# Nanobody variants against a dual specificity protein phosphatase

The starting design is a nanobody (VHH) that sits against helices and adjoining loops of a dual specificity protein phosphatase from Percomorphaceae, mainly through CDR2 and CDR3. All structures and binding effects described here are computed, and none has been measured.

Target sequence: SVLFFRHSAESRADLITRQITHVLSAAHSKRRGPPEIYEVMKITYMGIEAHDSCDFDISVHFCAAADFIHRALSSGGKVLVHCHVGVSRSATLVLAYLMLKQNLTLVEAICAVKDKRGIIPNRGFLRQLIKLNGQLFGMLH

Starting nanobody: QLQLVESGGGLVQAGGSMRLSCAASRNVENLVMGWHRQAPGKQRELVAKIPGEFPEYADSVKGRFTISRDNTKNTVYLQMNSLKVEDTAVYYCAALDRRARLSYWGQGTQVTVSS

Predicted starting complex, target first:
Amino acid sequence: SVLFFRHSAESRADLITRQITHVLSAAHSKRRGPPEIYEVMKITYMGIEAHDSCDFDISVHFCAAADFIHRALSSGGKVLVHCHVGVSRSATLVLAYLMLKQNLTLVEAICAVKDKRGIIPNRGFLRQLIKLNGQLFGMLH
Amino acid sequence: QLQLVESGGGLVQAGGSMRLSCAASRNVENLVMGWHRQAPGKQRELVAKIPGEFPEYADSVKGRFTISRDNTKNTVYLQMNSLKVEDTAVYYCAALDRRARLSYWGQGTQVTVSS
Repeated sequence: SVLFFRHSAESRADLITRQITHVLSAAHSKRRGPPEIYEVMKITYMGIEAHDSCDFDISVHFCAAADFIHRALSSGGKVLVHCHVGVSRSATLVLAYLMLKQNLTLVEAICAVKDKRGIIPNRGFLRQLIKLNGQLFGMLH
Repeated sequence: QLQLVESGGGLVQAGGSMRLSCAASRNVENLVMGWHRQAPGKQRELVAKIPGEFPEYADSVKGRFTISRDNTKNTVYLQMNSLKVEDTAVYYCAALDRRARLSYWGQGTQVTVSS
């Protein structure tokens, strides 16, 4: 399954305990690159430079992120999706994955993660997810 | 283009169990698979659906019925436990292609629950 960790992406102990095989970072820094611990632990990494701003177009990353998550889970792996601070970016990418690869509507995707309080995309990201929902399933009800 | 064939229906005593199967003529991984039923004199109703790997159930069957899918066999199942006379109906396998807005239906299988 897909796991959300605000702090666990930086904890070696938590990565080992949860047997994480893949990490998708929504807060990738080109300046510093991925943490060296991921290479040591043989964790497959994908980095996305996204800002937690209503004006940031995160939708350009939906397909690549969804493909990454899908491949990891299909191979029997466990995926950590994180953004260092907050959960808006990581939640948005997970919701897009559920819509793109599991064919859930946006409402169904939100319901699928409902037990995770505090997982709320910002309003701009919600508008982008609503647009994706229409593109995939039409503007109908 | 897509054919759905139900099997496993029949007569069962109340309190018993039955498993329905739905064989699809091609890969259905990207379709919303589901089961509907229609009792005599009533409108067809959704029993269960499984978009991706996320089952959803009608309130009347929660805790008693389980929908599952095996994409390697292009097959969808409905395990029905603790059956009641009220569950007597023709059960239909359905596939929804949300992106193409197309629905496919099987011919149905009769389930009869006797007291």

Numbering is sequential along each chain and follows no antibody scheme. In CDR2, P51 and F54 rest on a largely nonpolar target patch around L104, while the G52 and E53 backbones hydrogen-bond to target Q102. Nanobody K49 and R98 form salt bridges with target E108, which also lies near nanobody E56. Nanobody N30, R99 and R101 meet target N103, L100 and L140, respectively.

Each variant is made from, and compared with, the incumbent, the best design so far.

## 1. G52I

What happens when G52I puts a branched side chain into CDR2? The result is a large predicted loss. G52 shares a backbone-to-backbone hydrogen bond with target Q102, whereas the variant cannot be placed reliably. Isoleucine may be too bulky for so close an approach.

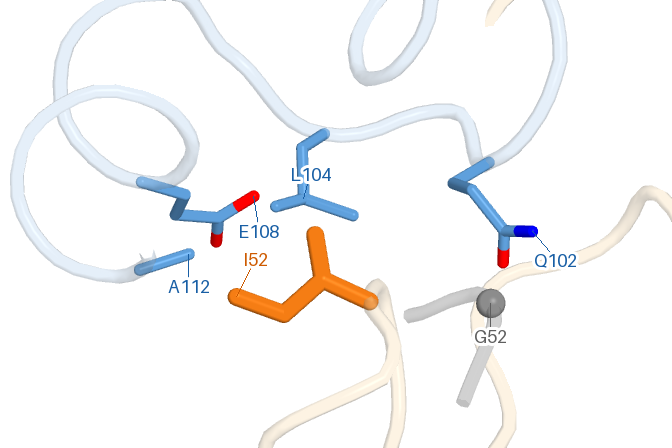
G52I overlaid on the incumbent's pose near target Q102 and L104, with the old side chain gray, the new one orange and target residues blue. The close-ups each come from a single predicted structure, whose polar contacts are dashed; the description keeps to bonds found in a majority of the models.

## 2. P51E

How does P51E, one position earlier, fare? It is predicted to weaken binding greatly. Proline rests against target L104, and with glutamate no dependable binding pose emerges. A flexible, charged residue probably replaces neither the ring's nonpolar surface nor its restraint on the loop.

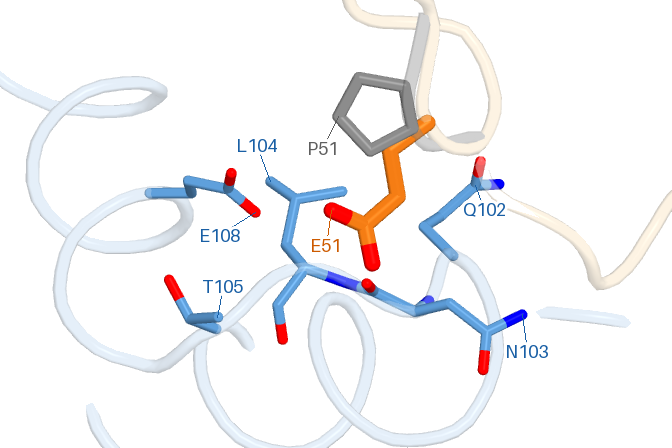
P51E overlaid on the incumbent's pose near target N103, L104 and E108.

## 3. E53T

Does E53T in CDR2 make a difference? Predicted binding is essentially unchanged, and E53 stays. Both residues hydrogen-bond to target Q102 through their backbone, which suggests that the side chain matters little.

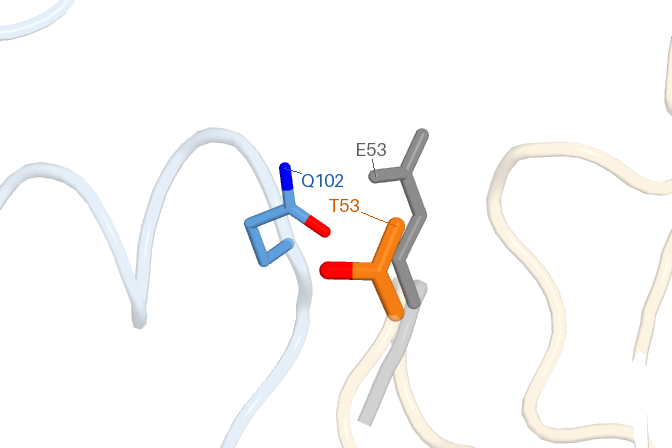
E53T beside target Q102.

## 4. P51Y

What does the aromatic substitution P51Y do? It brings a large predicted loss. Proline's contact with target L104 gives way to an uncertain pose. Tyrosine offers nonpolar surface too, but may be too large here or leave CDR2 too flexible.

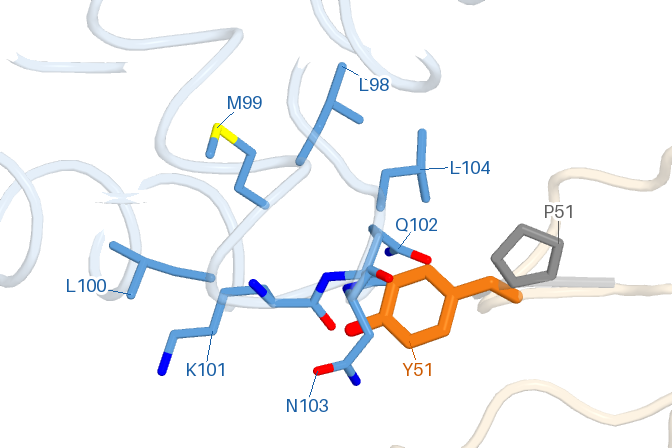
P51Y overlaid on the incumbent's pose near target L98, Q102 and L104.

## 5. R99E

What follows when R99E reverses a charge in CDR3? Binding is predicted to weaken sharply. R99 hydrogen-bonds to the backbone of target L100, while the variant has no convincing placement. Glutamate cannot donate a hydrogen bond to a backbone carbonyl, which may contribute.

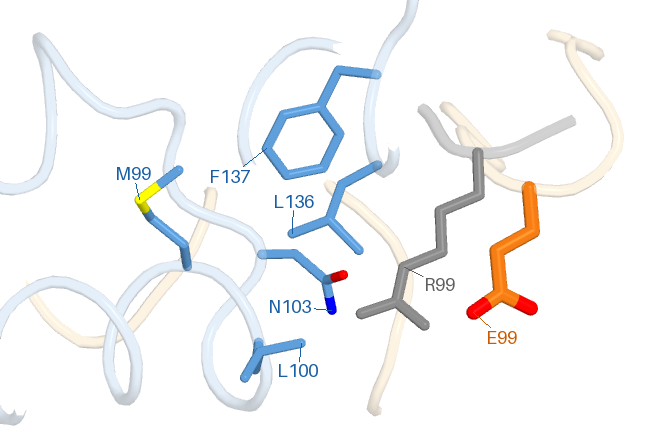
R99E overlaid on the incumbent's pose near target L100, L136 and F137.

## 6. E56F

How does trading an acid for a ring, E56F in CDR2, turn out? It is a predicted gain, and the variant becomes the incumbent. E56 held a negative charge close to target E108, whereas F56 packs against that residue. Relief of repulsion and added packing probably both help.

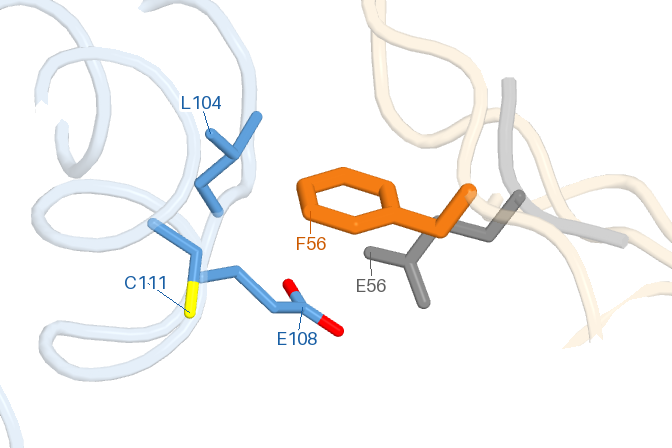
E56F beside target L104, E108 and C111.

## 7. R99W

What does R99W do in CDR3? A large predicted loss follows. In the current incumbent, R99 only grazes target L100 and L136, and tryptophan keeps just a light touch on L136. So small a change in contacts does not explain the size of the loss.

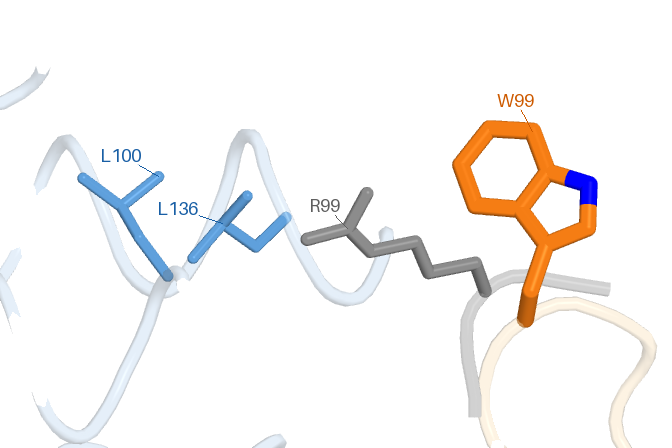
R99W beside target L100 and L136.

## 8. R98E

How does the charge reversal R98E in CDR3 fare? It is predicted to weaken binding severely. R98 hydrogen-bonds to the target's N103 backbone, pairs with E108 and lies against F137. The variant yields no trustworthy pose, plausibly because glutamate gives up these interactions and would repel E108.

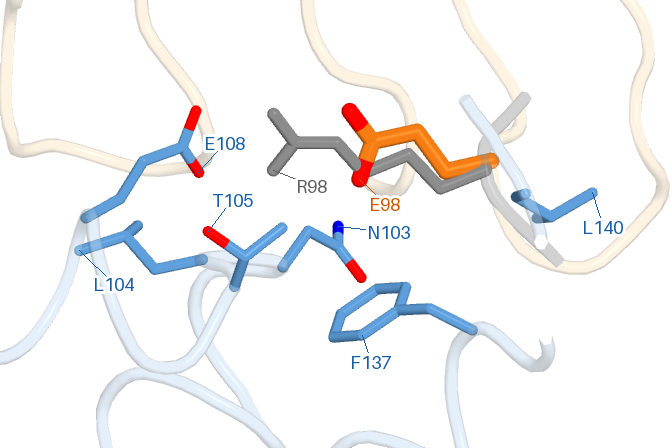
R98E beside target N103, E108 and F137.

## 9. F54Y

What comes of adding a hydroxyl in CDR2 with F54Y? Binding is predicted to strengthen, so Y54 joins F56 in the incumbent. Both the old and new rings nestle against target L98, Q102, L104 and A112. The hydroxyl may suit the patch's polar edge, but the unchanged contacts leave the cause open.

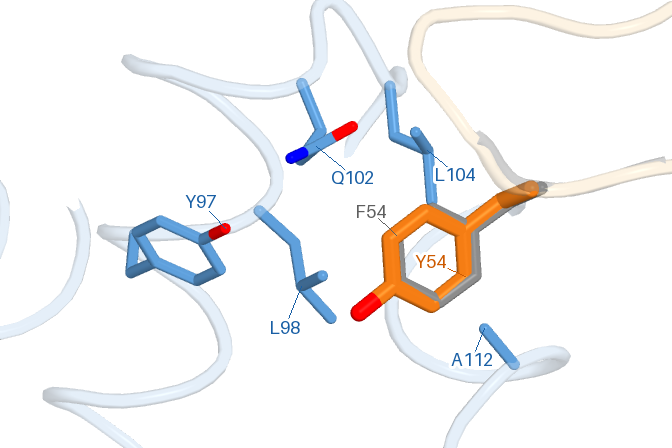
F54Y among target L98, Q102, L104 and A112.

## 10. F56N

What happens when F56N puts a small amide into CDR2? The predicted loss is large. F56 now rests on target L104 and E108, while asparagine makes no lasting contact. Nanobody R99 picks up packing against target F137, without making up the difference. Since asparagine is also neutral, the ring seems to do more than remove a charge.

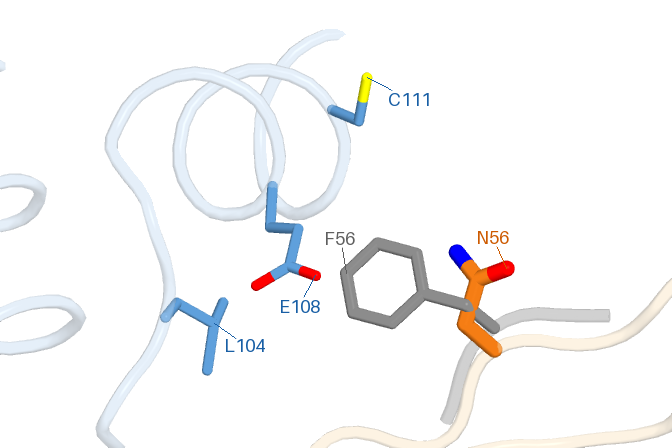
F56N beside target L104, E108 and C111.

## 11. F56W

How does a larger ring, F56W, compare? It gives a predicted loss, though a milder one than F56N. Tryptophan does not maintain phenylalanine's packing on target L104 and E108. Ring size and shape appear to matter as well as aromatic character.

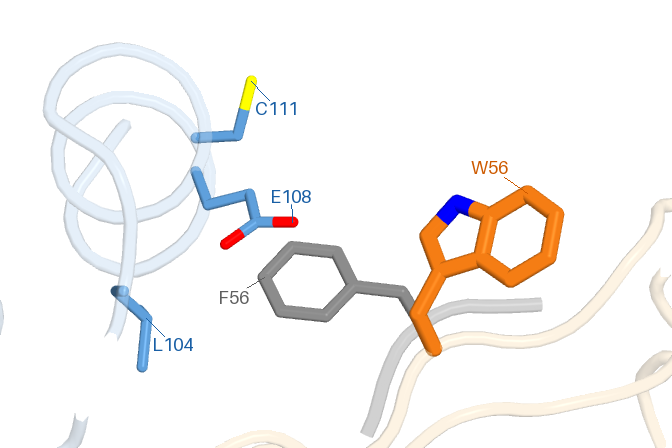
F56W beside target L104, E108 and C111.

## 12. R99Y

What is the effect of R99Y in CDR3? It is predicted to weaken binding greatly. In this incumbent R99 lies against target L136, which tyrosine only brushes. As with glutamate and tryptophan, losing arginine's flexible reach or positive charge may be the cost.

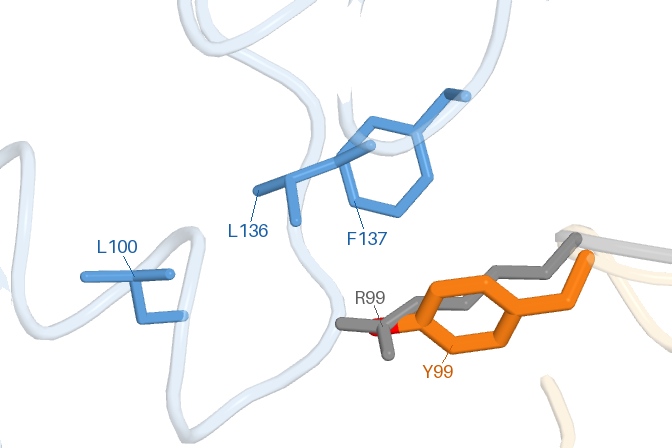
R99Y beside target L100, L136 and F137.

## 13. G52D

How does a short acid, G52D, fare in CDR2? It produces a large predicted loss. Glycine bonds to the backbone of target Q102, but the variant's position is unresolved. Since isoleucine fares similarly, this site probably needs glycine's small size or backbone freedom.

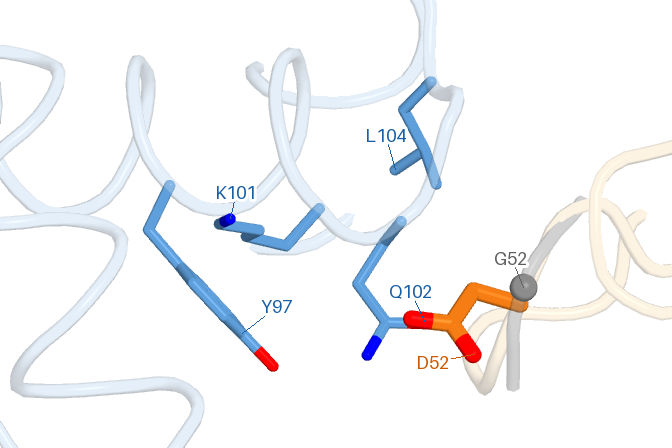
G52D overlaid on the incumbent's pose near target K101, Q102 and L104.

## 14. R98V

What does the nonpolar substitution R98V do? Binding is predicted to weaken steeply. Arginine engages target N103, E108 and F137, whereas the valine variant finds no reliable pose. Valine would not repel E108, so losing arginine's own interactions seems damaging enough.

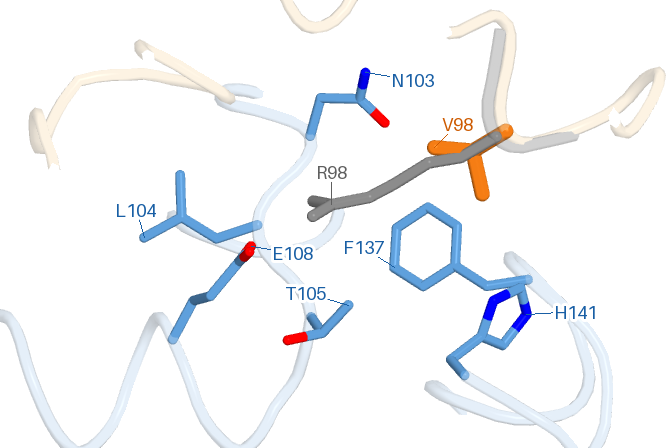
R98V overlaid on the incumbent's pose near target N103, E108 and F137.

## 15. L96E

What follows when L96E adds an acid to CDR3? The outcome is a predicted gain, and E96 is carried forward with Y54 and F56. Neither leucine nor glutamate touches the target consistently, but nanobody R99 gains a hydrogen bond to the target's L100 backbone and packing against F137. The effect is probably indirect, perhaps through the shape of CDR3.

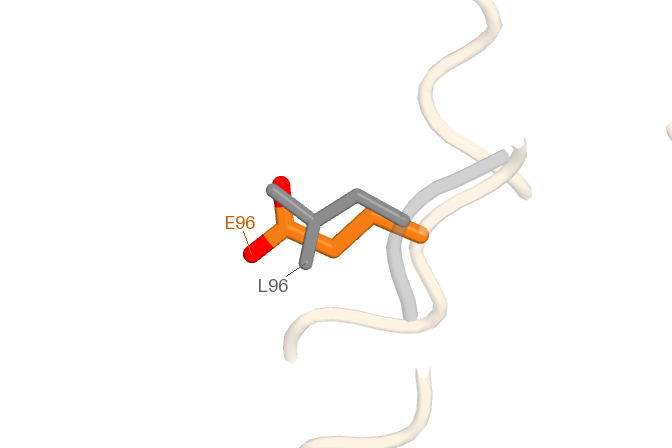
L96E, with no target residue close enough to be drawn.

## 16. R98Q

How does a neutral polar residue, R98Q, compare? It brings a large predicted loss. Glutamine still lies against target F137 but loses the hydrogen bond to N103 and the salt bridge with E108. Nanobody R99 also loses its packing on F137. Packing alone thus appears insufficient at position 98.

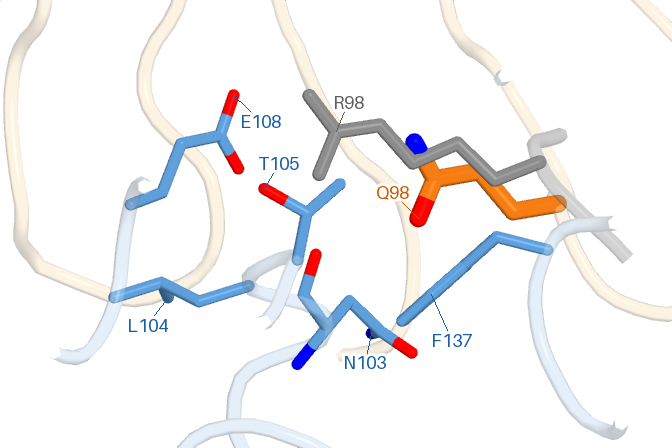
R98Q beside target N103, E108 and F137.

## 17. P51H

What does P51H do in CDR2? It is predicted to weaken binding sharply. Proline sits against target L104, while the histidine variant cannot be positioned with confidence. Like glutamate and tyrosine, histidine probably lacks the compact shape and backbone constraint this site needs.

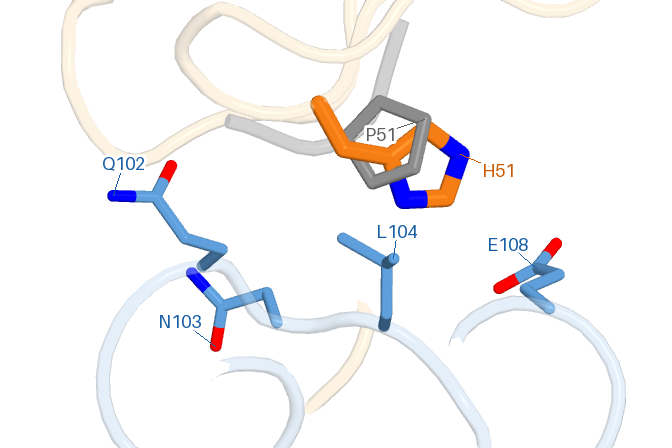
P51H beside target Q102, N103 and L104.

## What the predictions favor

The best design overall is F54Y/E56F/L96E, a large predicted gain over the start, with a confidently modelled interface.

Its sequence: QLQLVESGGGLVQAGGSMRLSCAASRNVENLVMGWHRQAPGKQRELVAKIPGEYPFYADSVKGRFTISRDNTKNTVYLQMNSLKVEDTAVYYCAAEDRRARLSYWGQGTQVTVSS

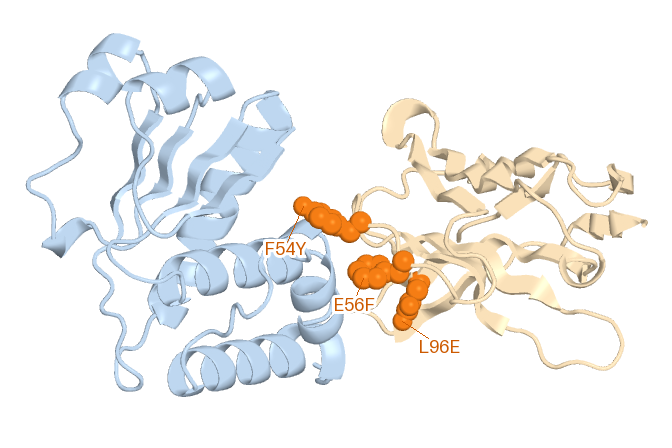
The whole final complex, with the target pale blue, the nanobody pale orange and the F54Y/E56F/L96E side chains as orange spheres.

In CDR2, the predictions favor a closely fitting loop, with proline at 51 against target L104 and glycine at 52 against the Q102 backbone. Position 53 binds through its backbone and accepts glutamate or threonine. Aromatic rings cover the neighboring surface: tyrosine at 54 on target L98, Q102, L104 and A112, and phenylalanine at 56 on L104 and E108.

Around target E108, they favor positive partners. Arginine at nanobody position 98 combines that salt bridge with contacts to target N103 and F137. Arginine is also preferred at 99, where it reaches target L100 and F137, apparently helped by glutamate at 96. Nanobody N30, K49 and R101 complete the interface, though no variant tests them.

The predictions argue against replacing nanobody P51, G52, R98 or R99, placing an acid beside target E108, or giving position 56 a side chain that cannot keep its packing, whether smaller or larger than phenylalanine.